Researcher: An arginine juts from a helix beside the strands that form most of this site on holo-[acyl-carrier-protein] synthase, our target.

The target sequence is: MMKVKVGCDIVEIKRFNKLDSKTLNKIFHKNELKNLKSESLAGLFAAKESCKKVFDDLDWHDIEIKKKRNSKPFLILKKDRDVLNYDLSISHDGEYAIATVVFLTKKP

The starting minibinder, our first reference, is: GDDEEDEEEARKIIKAAAKQFLRSAKVLVKYFEKEGVEIEFEPSISDSSGNKELVEELKEEFKKAFEELEKAVS

This is the structural model for those sequences.
């Protein structure tokens, strides 16, 4: 038996203007902070929030989002959640960023 | 318009996100249709936006998409 689970989160981009490094390191992996603008950080935050709502025992660093050159971002979960497949979408426009994650999981 | 971003632009990305959810979910479900699939909608909607109207519209659009997915799977 399989389940389809969805998370979606919307966040204000300006919330990520001038965050201190202590706060950034609490939420993001070092790899995720490399050369990012506020809108990108907001998108990553929304993606992590979406994942945490689907799997409420995940912490910020249990979720890593990477981007290959000129390709769609991809998701790494550092805890086994029986995820068979997923899709992650991140976008921003104006004052907001939005992320949607869809998981196909095995029923525990 | 082509001017500054506003709430209309946010509503457009919300509708696009719900459509993308539906498309992605259909593809994932089709991949495993022989295994049997139980659909469980678990929306994650953050209040961090500070705009409750946008959050409610997000919930509404995803509810519509979830209902459409249920019809497609049943």
């Amino acid at each position: 038996m399989m389940k389809v689970k969805v998370g979606c989160d919307i966040v204000e981009i300006k919330r990520f203007n001038k965050l201190d490094s202590k706060t950034l390191n609490k939420i993001f992996h070092k790899n995720e902070l490399k050369n990012l603008k506020s809108e990108s950080l907001a998108g990553l935050f929304a993606a992590k929030e979406s994942c945490k709502k689907v799997f409420d025992d995940l912490d910020w660093h249990d979720i890593e989002i990477k981007k290959k050159r000129n390709s769609k971002p991809f998701l790494i979960l550092k805890k086994d959640r029986d995820v068979l497949n997923y899709d992650l979408s991140i976008s921003h426009d104006g004052e907001y960023a939005i992320a949607t994650v869809v998981f196909l999981t095995k029923k525990p | 318009g082509d001017d500054e971003e506003d709430e209309e632009e946010a509503r457009k990305i919300i509708k696009a996100a719900a459509k993308q959810f539906l498309r992605s979910a259909k593809v994932l479900v089709k991949y495993f249709e022989k295994e049997g699939v139980e659909i469980e909608f678990e929306p994650s909607i953050s209040d961090s936006s500070g705009n409750k109207e946008l959050v409610e519209e997000l919930k509404e659009e995803f509810k519509k998409a979830f209902e459409e997915l249920e019809k497609a799977v049943s």

Modeller: The structures are computed rather than measured, so every effect on binding is a prediction.

Researcher: In the binder's first helix, Ser24 hydrogen-bonds to target Asp87 and Glu35 rests against target Met2. With Ser24Leu/Glu35Gln, is binding lost?

Modeller: Yes, predicted binding declines. Leu24 still touches Asp87 but cannot donate that hydrogen bond, and Gln35 only grazes Met2. Either loss could be responsible.

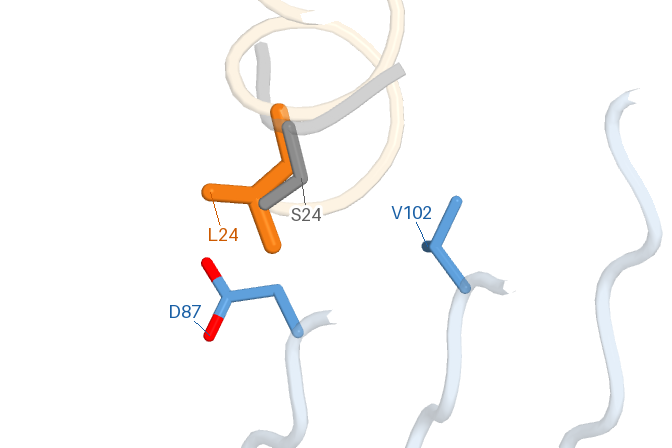
Ser24Leu beside target Asp87 and Val102, with the old side chain gray, the new orange and target residues blue. These views use one predicted model apiece and draw its polar contacts as dashes; the discussion ignores those that don't recur across predictions.

Researcher: Is Ser24His/Glu42Met a gain in affinity? Glu42, on the binder's strand, just brushes target Val6, Gly7 and Val54.

Modeller: No, it reduces predicted affinity. His24 keeps the Asp87 hydrogen bond, while Met42 meets Val54 and pairs backbones with Val6. However, binder Leu28 loses target Tyr86 and Glu35 loses Met2, perhaps because the helix shifts.

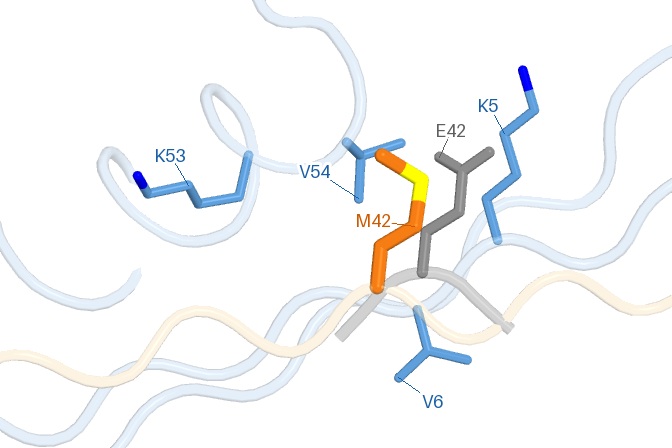
Glu42Met with target Lys5, Val6, Lys53 and Val54.

Researcher: In the binder's loops, Gly36 pairs backbones with target Met2 and Ser48 hydrogen-bonds to target Arg15. Should Gly36Trp/Ser48Leu worry me?

Modeller: Yes, binding is predicted to worsen. No reliable bound arrangement emerges, so contacts cannot explain it. Glycine allows turns that tryptophan resists, which may contribute.

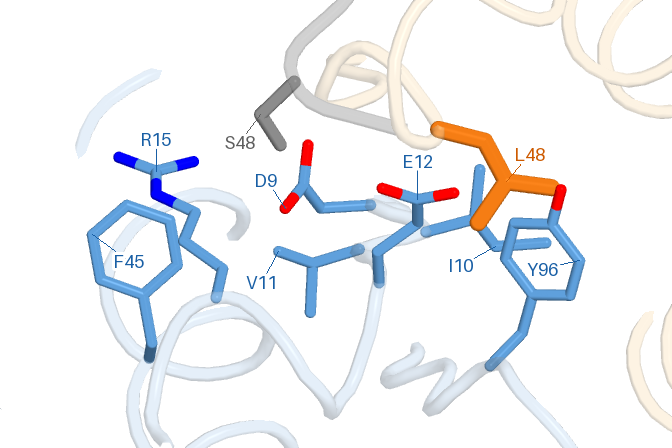
Ser48Leu laid onto the earlier design's pose, near target Asp9, Val11, Arg15 and Phe45.

Researcher: Leu58, in the binder's second helix, lies against target Cys8 and Ile10. Does Leu58Ile hold the target more firmly than the reference?

Modeller: No, about as firmly, by prediction. Ile58 loses Cys8 but keeps Ile10, which apparently suffices. Leucine stays.

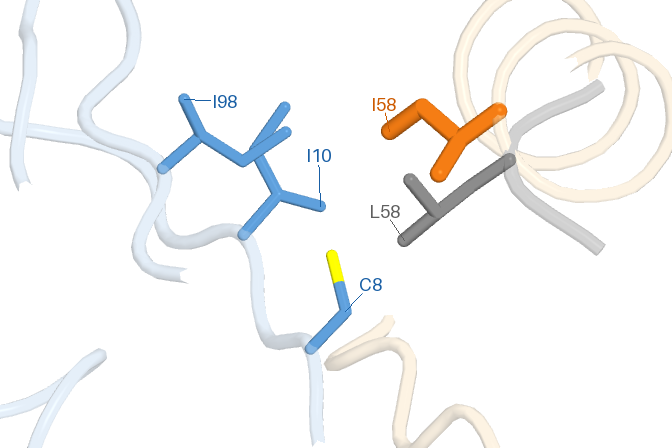
Leu58Ile with target Cys8, Ile10 and Ile98.

Researcher: Ile13, in the first helix, touches target Asp93 and Ile98. Does Ile13Trp retain less affinity?

Modeller: Yes, it is expected to retain less. The ring additionally reaches target Ser91 and His92, but binder Ser46 loses its backbone hydrogen bond to target Asp9. The extra bulk may disturb how the binder sits.

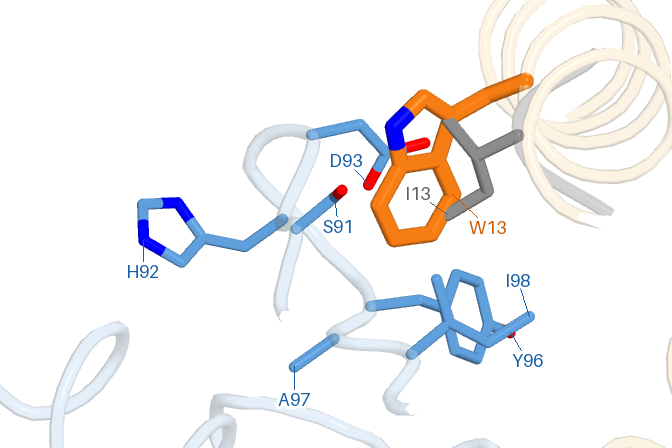
Ile13Trp among target Ser91, His92, Asp93 and Ile98.

Researcher: Is Ser48Leu alone, replacing the serine bonded to target Arg15, going to bind worse?

Modeller: Yes, worse in the prediction. Leu48 contacts target Val11, Phe45 and Glu49, and bonds to Arg15 through its backbone. A greasy side chain probably suits these charged surroundings poorly.

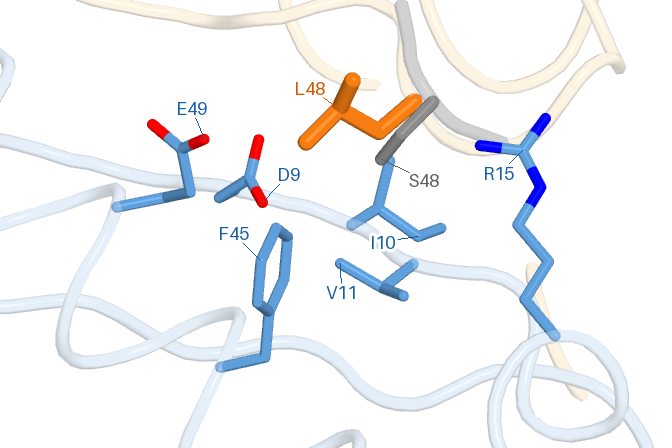
Ser48Leu with target Val11, Arg15, Phe45 and Glu49.

Researcher: Gln20, in the first helix, hardly reaches target Asp87 and Ser89. With Gln20Phe, is binding lost?

Modeller: No, predicted binding improves, and this becomes the reference. Phe20 lies across target Asp87, Leu88, Ser89 and Thr100. Its flat ring likely covers strand surface that glutamine leaves exposed.

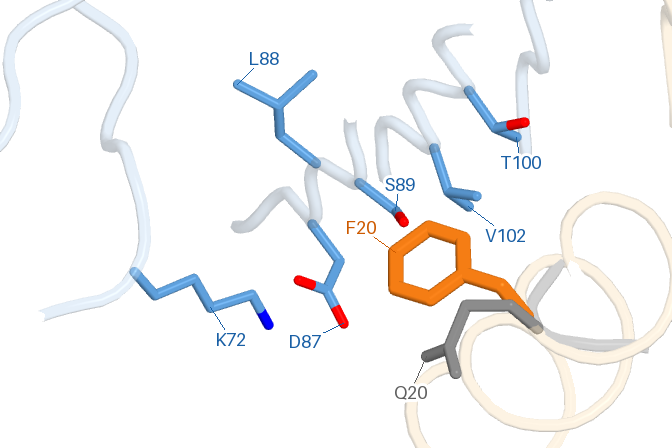
Gln20Phe with target Asp87, Leu88, Ser89 and Thr100.

Researcher: Val55, in the second helix, only skims target Ile10. Is Val55Ala a gain-of-affinity replacement?

Modeller: No, computed affinity is essentially unchanged, so valine stays. Ala55 makes no lasting target contact, suggesting a peripheral position.

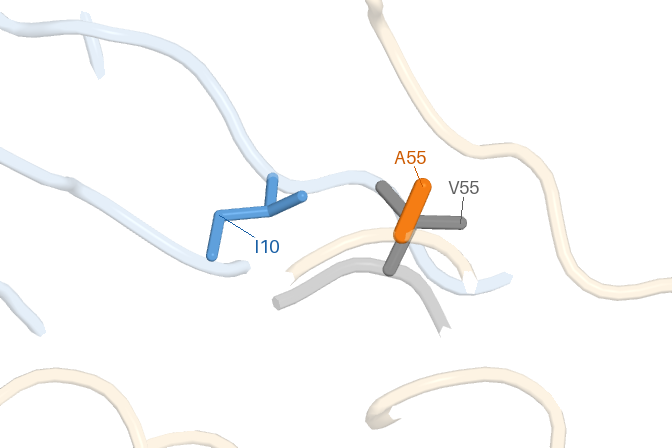
Val55Ala near target Ile10.

Researcher: Glu9, in the first helix, sits against target Asp93, both negatively charged. Should I worry about Glu9Leu?

Modeller: No, it seems to leave modelled binding alone. Leu9 touches Asp93 without repulsion, but binder Ala10 loses its backbone hydrogen bond to that aspartate. The effects may cancel, and Glu9 stays.

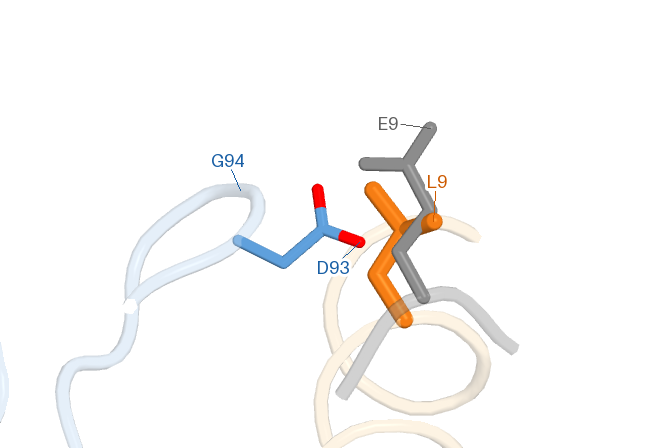
Glu9Leu beside target Asp93 and Gly94.

Researcher: Phe21, on the same helix, leans on target Val6. Does Phe21Met leave the target bound more firmly?

Modeller: No, the predicted hold is about the same. Met21 also reaches Val6, so a flexible hydrophobic chain can apparently stand in for the ring. The reference keeps phenylalanine.

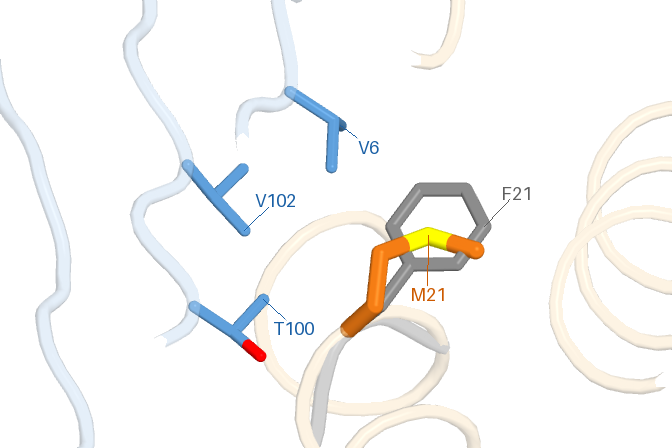
Phe21Met with target Val6, Thr100 and Val102.

Researcher: Binder Leu28 contacts target Asn85, Val102 and Leu104, while binder Leu58 now contacts target Cys8, Ile10 and Ile98. Does Leu28Ile/Leu58Tyr retain less affinity?

Modeller: Yes, far less is predicted. Ile28 keeps only Leu104, and binder Ser24 loses contact with Val102. Tyr58 hydrogen-bonds to the target backbone at Cys8 and Asp9 but leaves Ile98. Lost packing may outweigh those bonds, though this step cannot separate the replacements.

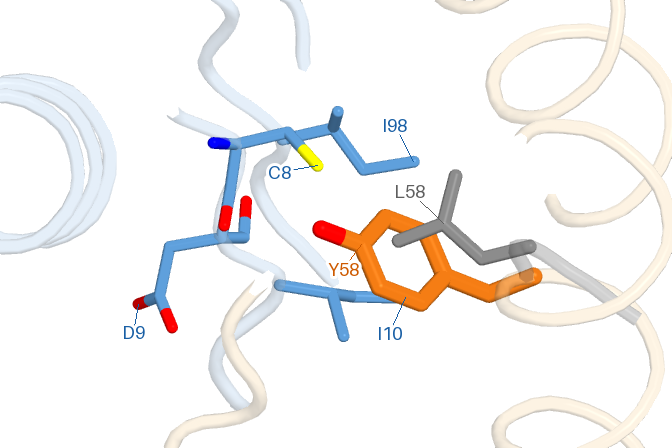
Leu58Tyr with target Cys8, Asp9, Ile10 and Ile98.

Researcher: In the first helix, Asp6 lies near the like charge of target Glu95, and Phe21 touches target Val6. Is Asp6Ser/Phe21Lys going to bind worse?

Modeller: Yes, far worse by prediction, with no dependable placement of the binder. Putting lysine's charge against a hydrophobic patch is a plausible cause, but Asp6Ser may contribute.

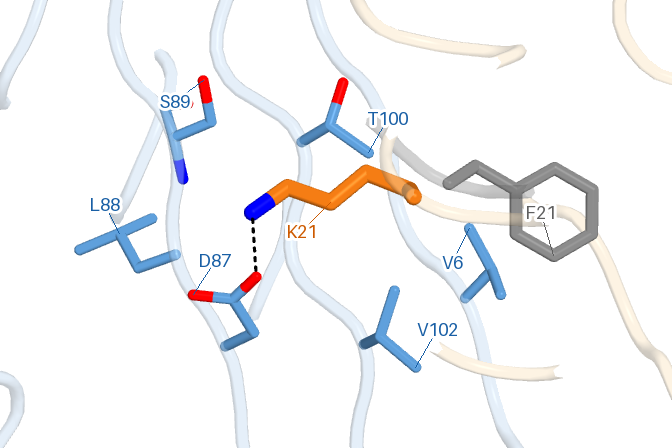
Phe21Lys with target Val6, Asp87, Thr100 and Val102.

Researcher: Ala17, in the first helix, touches target Ile98. Binder Ser48 now hydrogen-bonds with target Asp9, Ile10 and Arg15 and touches Val11. With Ala17Gln/Ser48Asp, is binding lost?

Modeller: No, a large gain is predicted, and both replacements join Phe20 in the reference. Gln17 keeps Ile98 and hydrogen-bonds to target Ser89, Ser91 and Thr100. Asp48 forms a salt bridge with Arg15 and pairs backbones with target Ile10 and Glu12, despite the target's acidic Asp9 and Glu49 nearby. An amide among hydroxyls and an acid beside arginine both make chemical sense, but neither can be credited alone.

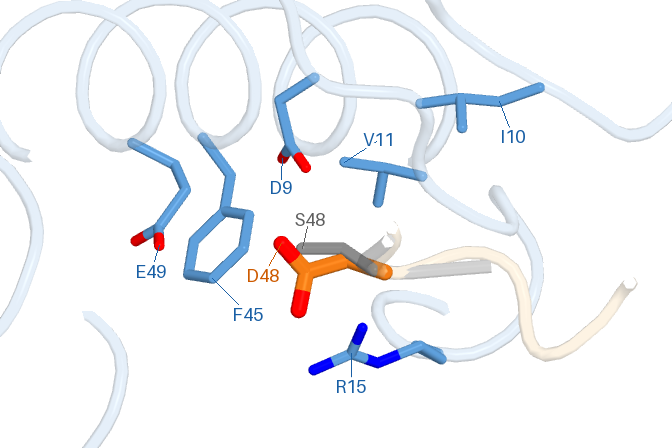
Ser48Asp with target Asp9, Val11, Arg15, Phe45 and Glu49.

Researcher: Asp47, on the binder's strand, has only glancing contact with target Asp9 and Ile10. Is Asp47Ala a gain-of-affinity replacement?

Modeller: No, it sharply reduces predicted affinity. Ala47 has no persistent target contact, and contacts shift farther along the strand, where binder Glu40 loses its backbone bond to target Met2. Local contacts do not explain so large a drop; the aspartate may help position the strand and adjoining loop.

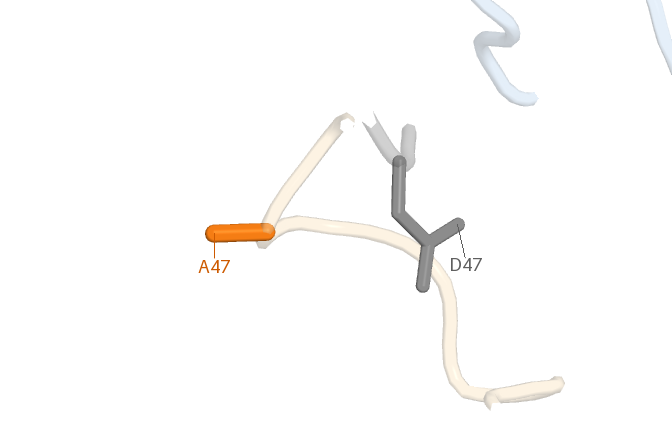
Asp47Ala, with the old binder laid onto the new pose and no target residue close enough to draw.

Researcher: Binder Glu9 still faces target Asp93, and Asn51, in a binder loop, hydrogen-bonds to target Tyr96. Is Glu9Tyr/Asn51Glu cause for worry?

Modeller: Yes, binding is predicted to worsen greatly. Tyr9 touches Asp93, but Glu51 loses the bond and scarcely reaches Tyr96. Since position 9 tolerates leucine, suspicion falls on Asn51Glu, although tyrosine's bulk could also matter.

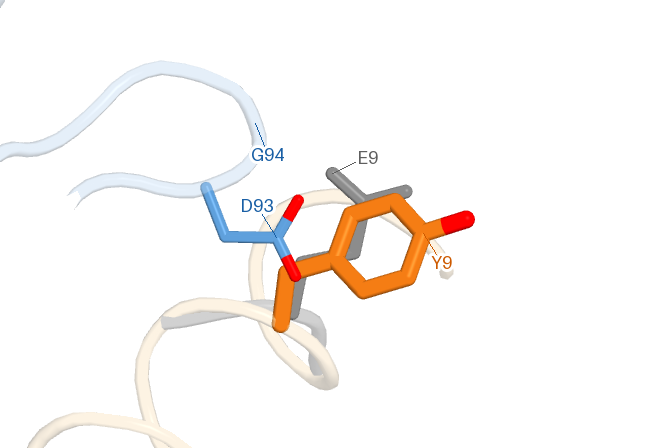
Glu9Tyr beside target Asp93 and Gly94.

Researcher: Binder Phe20 covers target Asp87 to Ser89 and Thr100. Binder Glu40 pairs backbones with target Met2 and Val4 and touches Lys3. Does Phe20Leu/Glu40Tyr hold the target more firmly?

Modeller: No, much less firmly in the prediction. Tyr40 keeps those contacts and adds target Met1, but Leu20 merely brushes Ser89, and binder Gln17 loses its bond to the Thr100 backbone. Losing the ring is the likelier cause, though it is not isolated here.

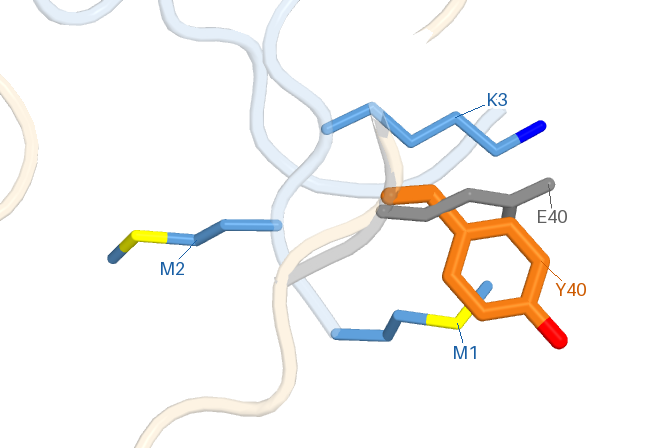
Glu40Tyr with target Met1, Met2 and Lys3.

Researcher: Which design comes out best overall?

Modeller: Ala17Gln/Gln20Phe/Ser48Asp, predicted to bind far better than the start. Its sequence is: GDDEEDEEEARKIIKAQAKFFLRSAKVLVKYFEKEGVEIEFEPSISDDSGNKELVEELKEEFKKAFEELEKAVS

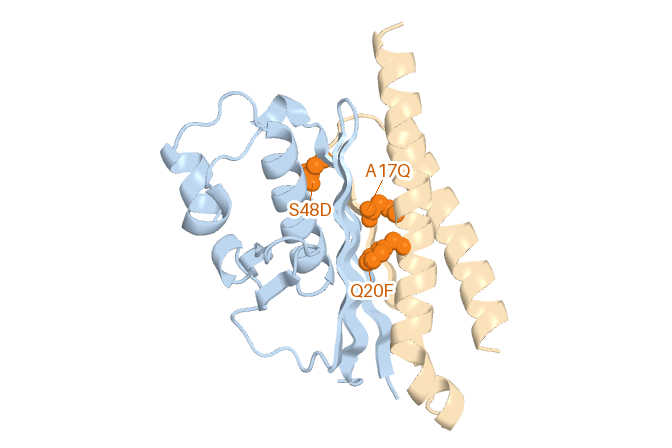
The final complex, with the target pale blue, the binder pale orange and side chains changed from the start as orange spheres.

Researcher: What does this target want from a binder?

Modeller: The predictions favor a strand and flanking loops that pair backbones with the target from Met2 to Glu12, with helices covering the adjacent sheet. On the binder's first helix, they favor an aromatic ring at 20, an amide at 17 facing the target's hydroxyls, and a small hydrogen-bond donor at 24 for target Asp87. In the loop, they favor aspartate at 48 for target Arg15 and asparagine at 51 for target Tyr96. Binder positions 21, 28 and 58 appear suited to hydrophobic side chains, with some latitude at 21 and 58. Support for Gln17, Ser24, Leu28, Asp48 and Asn51 comes only from paired replacements.

The predictions discourage tryptophan at 13, leucine at 48 and probably a charge at 21. They also favor keeping binder Asp47, however little of the target it touches.